# Refining a minibinder against ribosomal protein bS20, swap by swap

The target, small ribosomal subunit protein bS20 from Aminobacterium: MPNKKSAEKRMRTSEKNRLYNRYWTSRCKTAAKRVLEAVNNQDAELAGKRLQVAQSVIDKAVVKGVMHRSTGARRKSLLTNKVKALAGAAPESSQE

The starting design, a 72-residue minibinder: MTLEEFIDRVGRRDPRLARKLRRALRRARETPDDDDAEDHAAMLWVVAAAAFGVSPREFDRGNAGIDDYLAQ

Backbone model:
Amino acid sequence: MPNKKSAEKRMRTSEKNRLYNRYWTSRCKTAAKRVLEAVNNQDAELAGKRLQVAQSVIDKAVVKGVMHRSTGARRKSLLTNKVKALAGAAPESSQE
Amino acid sequence: MTLEEFIDRVGRRDPRLARKLRRALRRARETPDDDDAEDHAAMLWVVAAAAFGVSPREFDRGNAGIDDYLAQ
């Protein structure tokens, strides 16, 4: 009896945290996928816009404690490098 | 299962939670600059999902539905 309220609160909080983390992780995956799709389509302008969105979602996940700061930085750097590689590689006539 | 279908299921057992979730989602979409509004909607979605024991696949489908709704 003495720990019933605390145990119930801890279980609900832990379960909610798992799903909350999965919610944010899912959003980060979607944003990253959209960047990579634009890169694969060689659409540099769209890739840049989607990169800004992905950086914002990853930053939010870090602020909310879902993702470590170092993990967030690594994922943002990966996406940024892929967008830069697209711009630097210059499309081979943009594949008209 | 669509997001609307899930919210309807929630409403059959916990009408107050379903109304709160719908209101929070609408507010988050109407005020995209308000991070607190988005986080509140996310927490209510998580509470509802936990209470109804949704599978990981159902949860991921619901997350996509929320992404679509908020991007509207």
């Amino acid at each position: 009896m003495p720990n019933k309220k605390s145990a119930e609160k801890r279980m609900r909080t832990s379960e909610k945290n798992r799903l909350y983390n999965r919610y944010w992780t899912s959003r980060c995956k979607t944003a990253a996928k959209r960047v990579l799709e634009a890169v694969n389509n060689q659409d540099a302008e769209l890739a840049g816009k989607r990169l800004q969105v992905a950086q914002s979602v990853i930053d939010k996940a870090v602020v909310k404690g879902v993702m470590h700061r170092s993990t967030g930085a690594r994922r943002k750097s990966l996406l940024t490098n892929k967008v830069k590689a697209l711009a630097g590689a210059a499309p081979e006539s943009s594949q008209e | 299962m669509t997001l609307e279908e899930f919210i309807d299921r929630v409403g059959r057992r916990d009408p107050r939670l379903a109304r709160k979730l719908r209101r929070a989602l609408r507010r988050a979409r109407e005020t995209p600059d308000d991070d607190d509004a988005e986080d509140h909607a996310a927490m209510l979605w998580v509470v509802a999902a936990a209470a109804f024991g949704v599978s990981p696949r159902e949860f991921d489908r619901g997350n996509a539905g929320i992404d679509d709704y908020l991007a509207q």

The site lay on the target's helices. Leu19, Tyr20, Tyr23 and Trp24 formed a hydrophobic patch, surrounded by the positively charged Lys16, Arg18, Arg22, Arg27, Arg34, Lys60 and Lys64. The binder faced it with helices 3 and 4.

Binding was never measured: every structure and outcome here came from a computational prediction. Each step made one or two swaps in the template, the best design up to that point, and was judged against it.

## Step 1: phenylalanine 59 to proline, aspartate 60 to asparagine

Predicted engagement of the target by the Pro59/Asn60 variant waned sharply. In the template, binder Phe59 lay against target Leu19, Arg22 and Tyr23, and binder Asp60 formed a salt bridge with Arg22. The variant could not be placed reliably. Proline disrupts helices and asparagine lacks a charge, so either swap could have contributed.

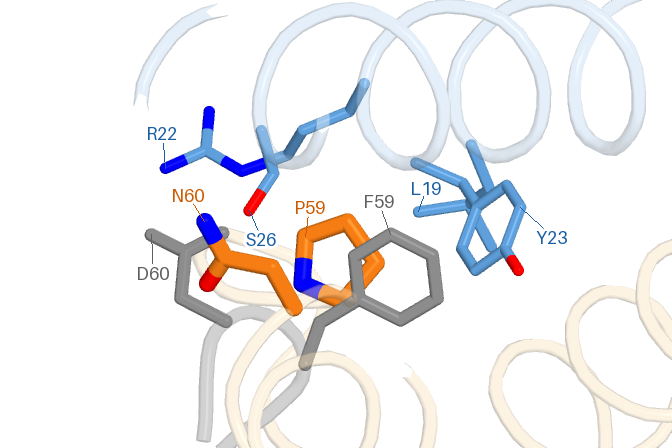
Phenylalanine 59 to proline and aspartate 60 to asparagine, laid onto the template's pose near target Leu19, Arg22 and Tyr23, with old side chains gray, new ones orange and target residues blue. Here and below, any dashes link polar atoms that lie close in one sampled model; only those that persist from model to model count as bonds in the text.

## Step 2: proline 56 to aspartate

Within the binder, the change to Asp56 increased predicted affinity. Proline had only grazed target Arg22, whereas aspartate rested against it and formed salt bridges with it and target Arg18. The gain plausibly came from placing a negative charge beside these arginines. This variant became the template.

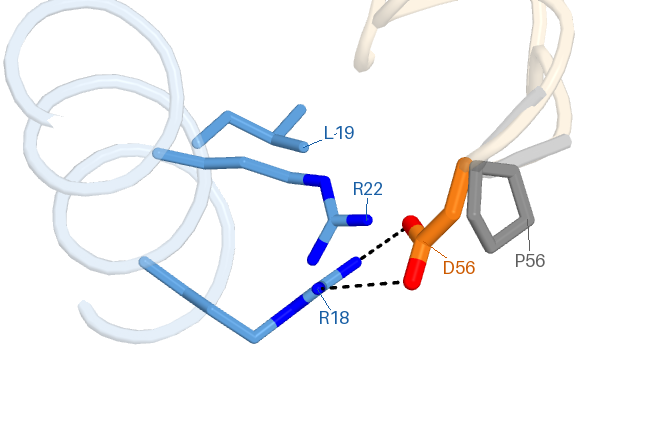
Proline 56 to aspartate, with target Arg18, Leu19 and Arg22.

## Step 3: phenylalanine 59 to tryptophan

Tryptophan at binder position 59 was predicted to be highly unfavorable for binding. It met target Leu19, Arg22 and Tyr23 just as phenylalanine had, and binder Met43 gained contact with target Lys16. The contacts did not explain the drop, though the larger ring may have fitted poorly.

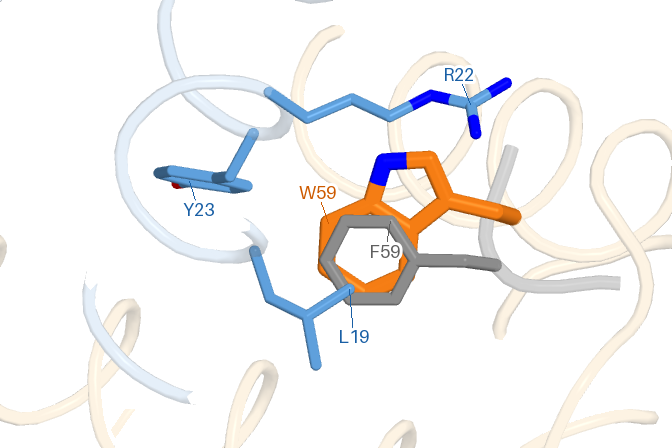
Phenylalanine 59 to tryptophan, with target Leu19, Arg22 and Tyr23.

## Step 4: aspartate 56 to lysine, aspartate 60 to glycine

According to the prediction, the Lys56/Gly60 variant bound worse than the template. Both aspartates had paired with target Arg22, and Asp56 also with Arg18. Lysine now put a positive charge beside Arg22, while glycine made no lasting contact. Lost attraction and added repulsion probably outweighed a new hydrogen bond from binder Asn63 to target Ser26.

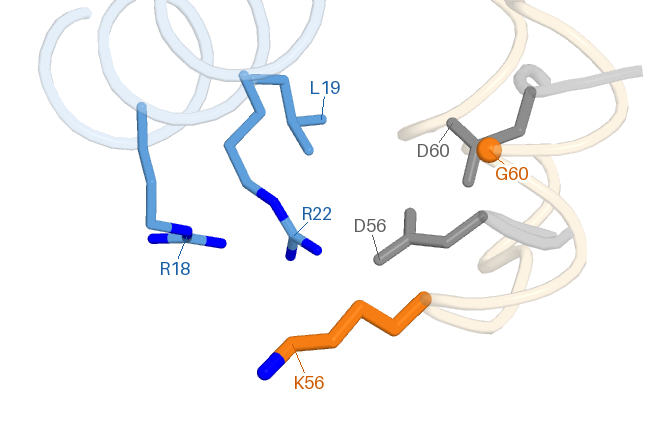
Aspartate 56 to lysine and aspartate 60 to glycine, with target Arg18, Leu19 and Arg22.

## Step 5: valine 47 to tryptophan, aspartate 56 to tryptophan

Carrying Trp47 and Trp56, the binder was expected to bind less well than the template. Trp47 leaned on target Lys16, which valine had only brushed. Trp56 covered target Arg18, Leu19 and Arg22 but gave up the aspartate's salt bridges. Added bulk apparently did not make up for charge pairing, although the swaps were not separated.

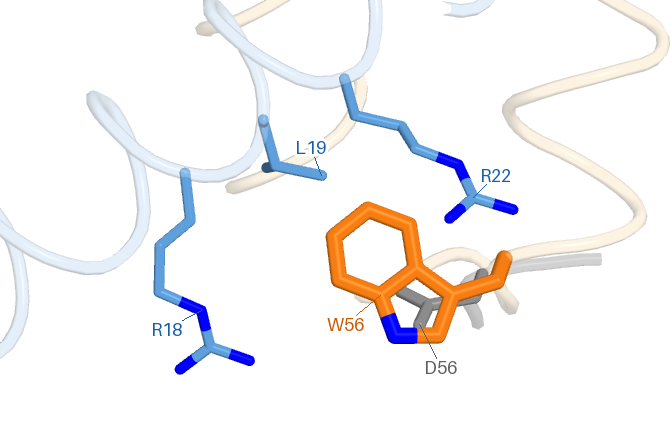
Aspartate 56 to tryptophan, with target Arg18, Leu19 and Arg22.

## Step 6: glutamate 38 to tyrosine

Modelled engagement by the Tyr38 variant weakened. Binder Glu38 had touched target Trp24 and formed salt bridges with target Arg27 and Lys60. Tyrosine instead lay against and hydrogen-bonded to target Tyr23 and Arg27, while binder Ile66 lost touch with Tyr23. Neutral hydrogen bonds seemed a poor substitute for an acid between positive side chains.

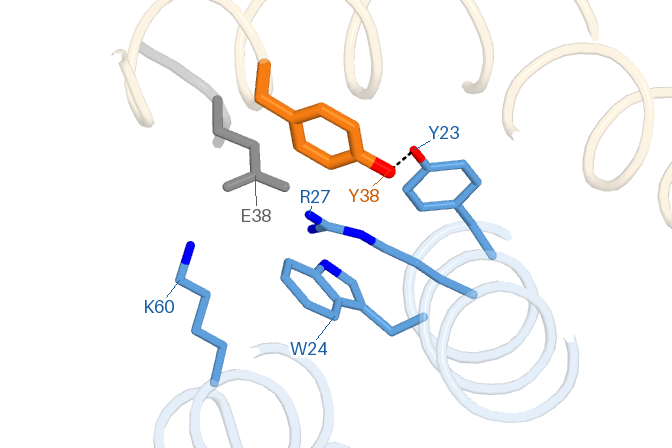
Glutamate 38 to tyrosine, with target Tyr23, Trp24, Arg27 and Lys60.

## Step 7: alanine 50 to tryptophan, phenylalanine 59 to aspartate

Together, Trp50 and Asp59 greatly decreased the binder's predicted affinity, and the pose changed. Ala50 had skimmed target Glu15, Lys16 and Leu19; tryptophan reached target Ala7, Lys9, Met11 and Leu19. Asp59 formed a salt bridge with target Arg22 but lacked phenylalanine's contacts with Leu19 and Tyr23. New contacts in a shifted pose need not signal a better fit.

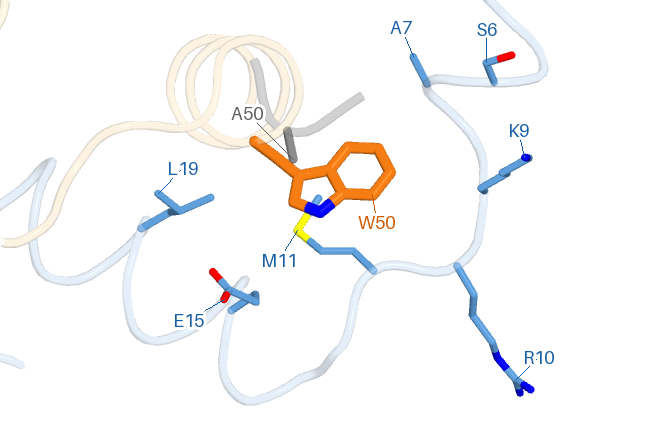
Alanine 50 to tryptophan, with target Ala7, Lys9, Met11, Glu15 and Leu19.

## Step 8: aspartate 35 to phenylalanine, phenylalanine 59 to lysine

The Phe35/Lys59 combination was computed to be very unfavorable for binding, and no dependable pose emerged. It removed the acid that had paired with target Lys64 and replaced the ring beside target Leu19, Arg22 and Tyr23 with a positive charge. Either change might have unsettled the complex.

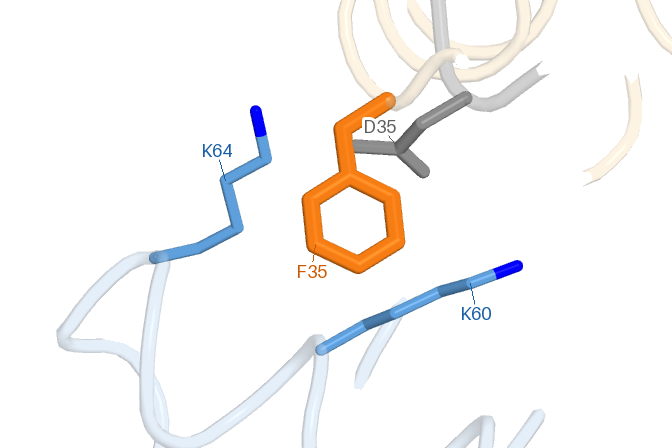
Aspartate 35 to phenylalanine, with target Lys60 and Lys64.

## Step 9: alanine 42 to glutamine

In the prediction, the Gln42 variant bound worse than the template. Alanine had sat against target Tyr23, and glutamine reached Tyr20 as well. However, binder Asp39 lost its hydrogen bond to Tyr20, and binder Val46 lost contact with the same ring. The longer side chain probably crowded its neighbors away.

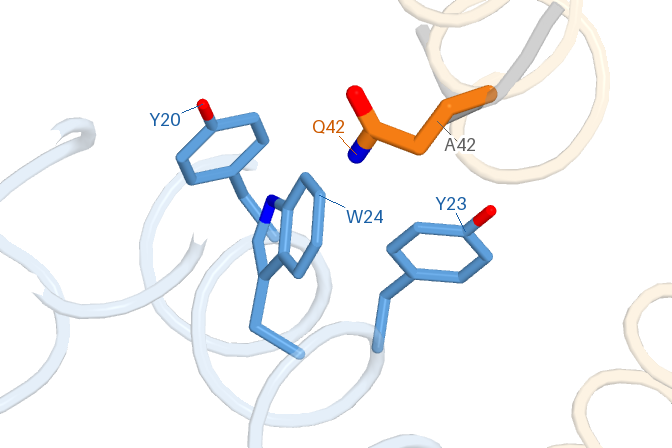
Alanine 42 to glutamine, with target Tyr20, Tyr23 and Trp24.

## Step 10: valine 47 to isoleucine, asparagine 63 to phenylalanine

With Ile47 and Phe63, the binder was predicted to bind far less well. Isoleucine lost valine's faint contact with target Lys16. Phenylalanine kept asparagine's contacts with target Tyr23 and Ser26 and added Arg27. A bulky nonpolar ring may have suited this polar edge badly, but the contacts alone did not account for so large a fall.

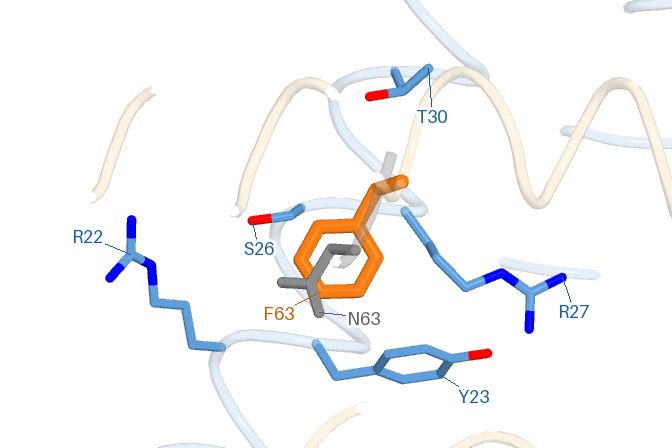
Asparagine 63 to phenylalanine, with target Tyr23, Ser26 and Arg27.

## Step 11: isoleucine 66 to tyrosine

Computed engagement by the Tyr66 variant declined. Both the old and new binder side chains rested on target Tyr23, so the ring and hydroxyl brought no new partner. The contacts left the decline unexplained.

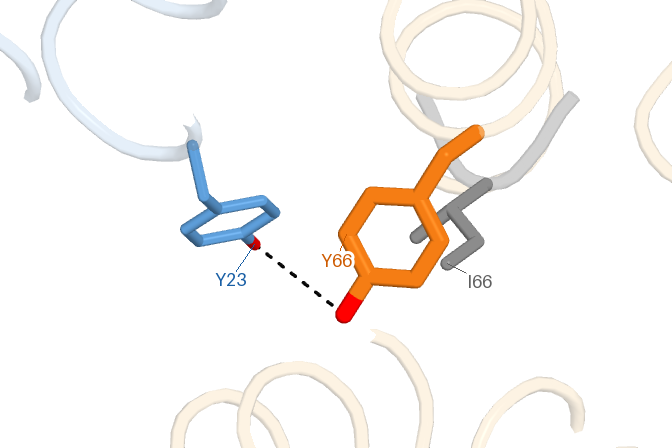
Isoleucine 66 to tyrosine, with target Tyr23.

## Step 12: alanine 50 to valine, asparagine 63 to glutamine

The Val50 and Gln63 swaps raised the binder's predicted affinity. Valine settled against target Glu15 and Lys16, which alanine had scarcely reached, while glutamine kept the contacts with target Tyr23 and Ser26. Hydrogen bonds appeared from binder Glu38 to Tyr23 and from binder Asp67 to target Thr30. Modest growth seemed to tighten the fit, though neither swap could be credited alone. Both entered the template.

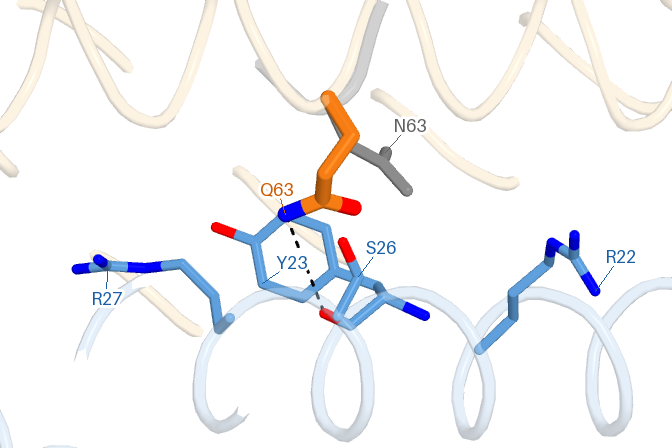
Asparagine 63 to glutamine, with target Tyr23, Ser26 and Arg27.

## Step 13: aspartate 67 to arginine

Arginine at binder position 67 was predicted to be roughly neutral for binding. It still touched target Thr30, but lost aspartate's hydrogen bond there and its salt bridge with target Arg27. Target Lys60 switched partners from binder Glu38 to Asp35, and binder Gln63 and Ile66 lost contacts. Why this cost so little was unclear. The template kept Asp67.

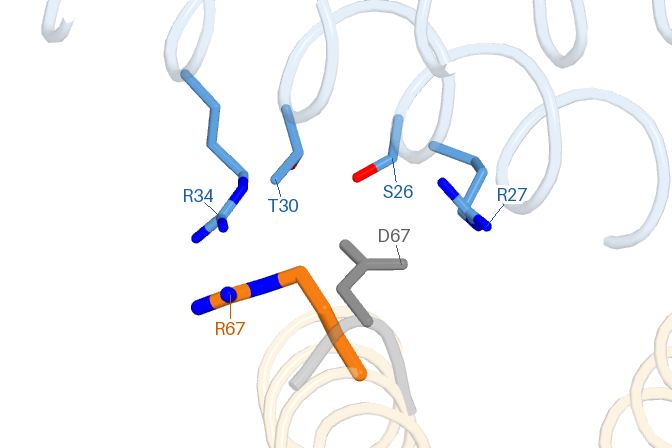
Aspartate 67 to arginine, with target Arg27, Thr30 and Arg34.

## Step 14: glutamate 38 to isoleucine, phenylalanine 59 to leucine

According to the model, the Ile38/Leu59 variant bound far worse than the template, and its placement was uncertain. Isoleucine could not supply glutamate's salt bridges with target Arg27 and Lys60 or its hydrogen bond to Tyr23. Leucine offered no flat ring to target Leu19, Arg22 and Tyr23. Both losses may have mattered.

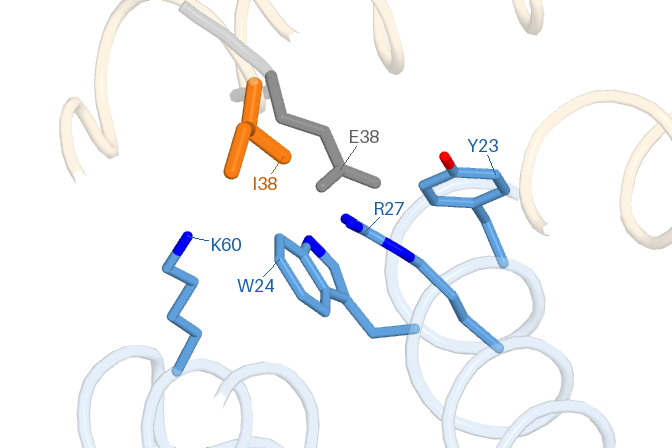
Glutamate 38 to isoleucine, with target Tyr23, Trp24, Arg27 and Lys60.

## Step 15: phenylalanine 59 to histidine

Carrying His59, the binder was expected to bind worse than the template. Histidine kept phenylalanine's target neighbors and added a hydrogen bond to the backbone of target Leu19. Binder Gln63 gained one to target Ser26, but those from binder Glu38 to Tyr23 and Asp67 to Thr30 disappeared. Alongside the tryptophan result, this suggested that both ring size and nonpolar character mattered here.

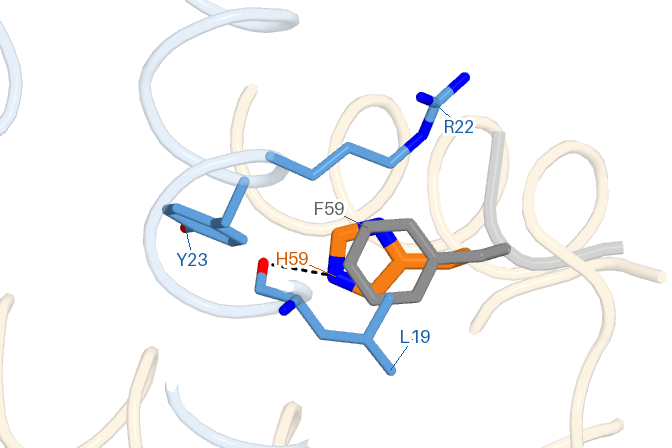
Phenylalanine 59 to histidine, with target Leu19, Arg22 and Tyr23.

## Step 16: aspartate 35 to serine, valine 46 to alanine

Predicted engagement by the Ser35/Ala46 variant intensified. Serine touched target Lys60, as aspartate had in the template. Alanine stayed against target Leu19 and Tyr20 but let go of Lys16. Binder Val47 now met Lys16, binder Ala42 reached Tyr20, and the backbone of binder Pro32 hydrogen-bonded to Lys60. Smaller side chains may have let helix 3 sit closer, though their separate effects were unknown. Both swaps were carried forward.

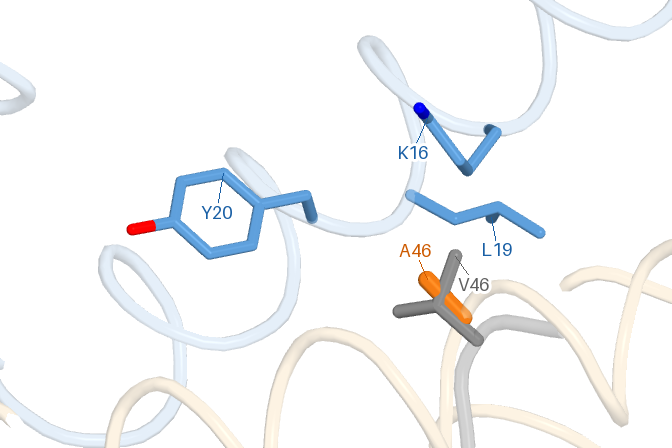
Valine 46 to alanine, with target Lys16, Leu19 and Tyr20.

## Step 17: alanine 41 to leucine, valine 47 to glutamate

The changes to Leu41 and Glu47 left the binder's predicted affinity about the same. Leucine just reached target Tyr23, where alanine had made no consistent contact. Glutamate touched target Lys16 more lightly than valine had and formed no salt bridge, while binder Ala46 picked up contact with that lysine. These small shifts may have offset each other, and the template stayed unchanged.

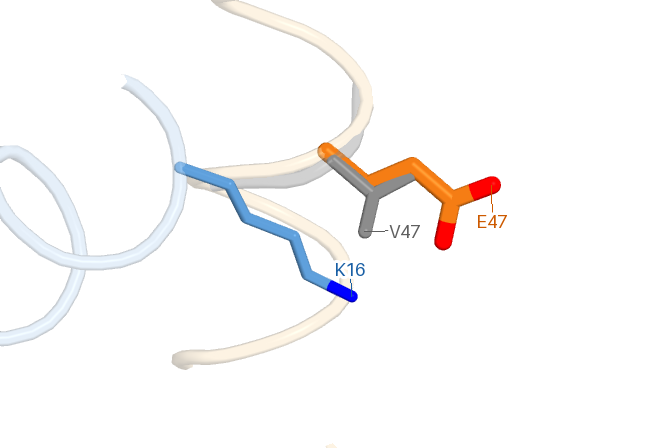
Valine 47 to glutamate, with target Lys16.

## Step 18: proline 32 to aspartate, aspartate 36 to tryptophan

The Asp32/Trp36 pair was modelled as unfavorable for binding. Binder Pro32, in a loop, had made backbone hydrogen bonds to target Ser56 and Lys60, and binder Asp36 had paired with target Lys64. Neither replacement stayed in contact, and binder Ser35 parted from Lys60. Proline's rigidity may have held the loop in position, but the lost salt bridge could also explain the result.

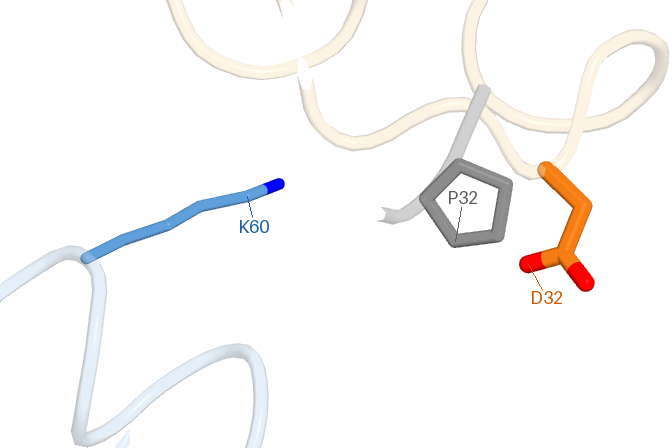
Proline 32 to aspartate, with target Lys60.

## Step 19: proline 32 to tyrosine, methionine 43 to phenylalanine

In the prediction, the Tyr32/Phe43 variant bound far worse than the template. Tyrosine traded proline's backbone hydrogen bonds for contact with target Val53. Flexible methionine had lain along target Lys16 and Tyr20, whereas phenylalanine only skimmed Tyr20. The salt bridge from binder Asp36 to target Lys64 also vanished. Either ring may have disturbed the seating of helix 3.

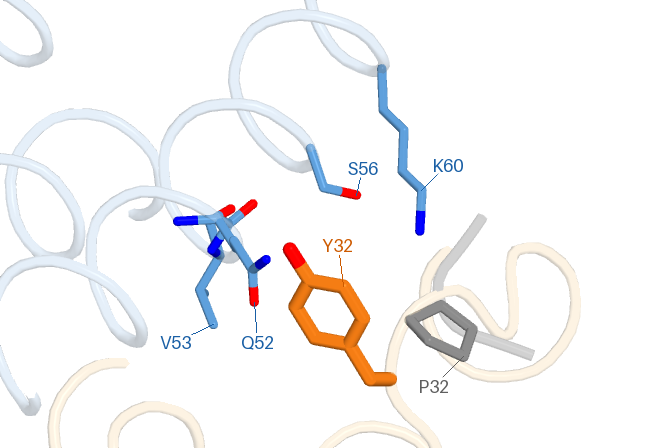
Proline 32 to tyrosine, with target Val53, Ser56 and Lys60.

## The resulting design

The best design overall came from step 16: MTLEEFIDRVGRRDPRLARKLRRALRRARETPDDSDAEDHAAMLWAVAAVAFGVSDREFDRGQAGIDDYLAQ

It combined aspartate 35 to serine, valine 46 to alanine, alanine 50 to valine, proline 56 to aspartate and asparagine 63 to glutamine. It was predicted to bind far better than the starting design, with a confidently modelled interface.

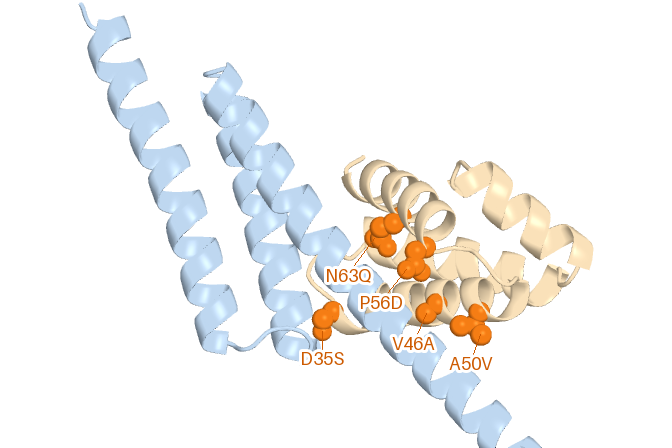
The whole final complex, with the target pale blue, the binder pale orange and the side chains that differ from the start as orange spheres.

## What this target wants from a binder

The predictions favored a closely fitted nonpolar center. Binder Phe59 lay against target Leu19, Arg22 and Tyr23, and every variant replacing it fared worse. Small residues at binder positions 42 and 46 suited the surface around target Tyr20, supported by Met43, Val50 and Ile66, with polar Gln63 beside target Ser26.

Around that center, they favored acids that actually reached a positive partner: binder Asp56 at target Arg18 and Arg22, and binder Glu38 at target Arg27 and Lys60. Binder Asp60 also paired with Arg22, Asp36 and Asp39 with target Lys64, and Asp68 with target Arg34, although none was tested alone. Not every acid was needed, since binder positions 35 and 67 tolerated losing theirs. Both variants that replaced the loop's Pro32 fared worse, each with a second swap.

The predictions argued against enlarging position 42, removing the acids at 38 or 56, and adding bulk simply to reach more of the target. Every variant that introduced an aromatic side chain was predicted to bind worse than its template.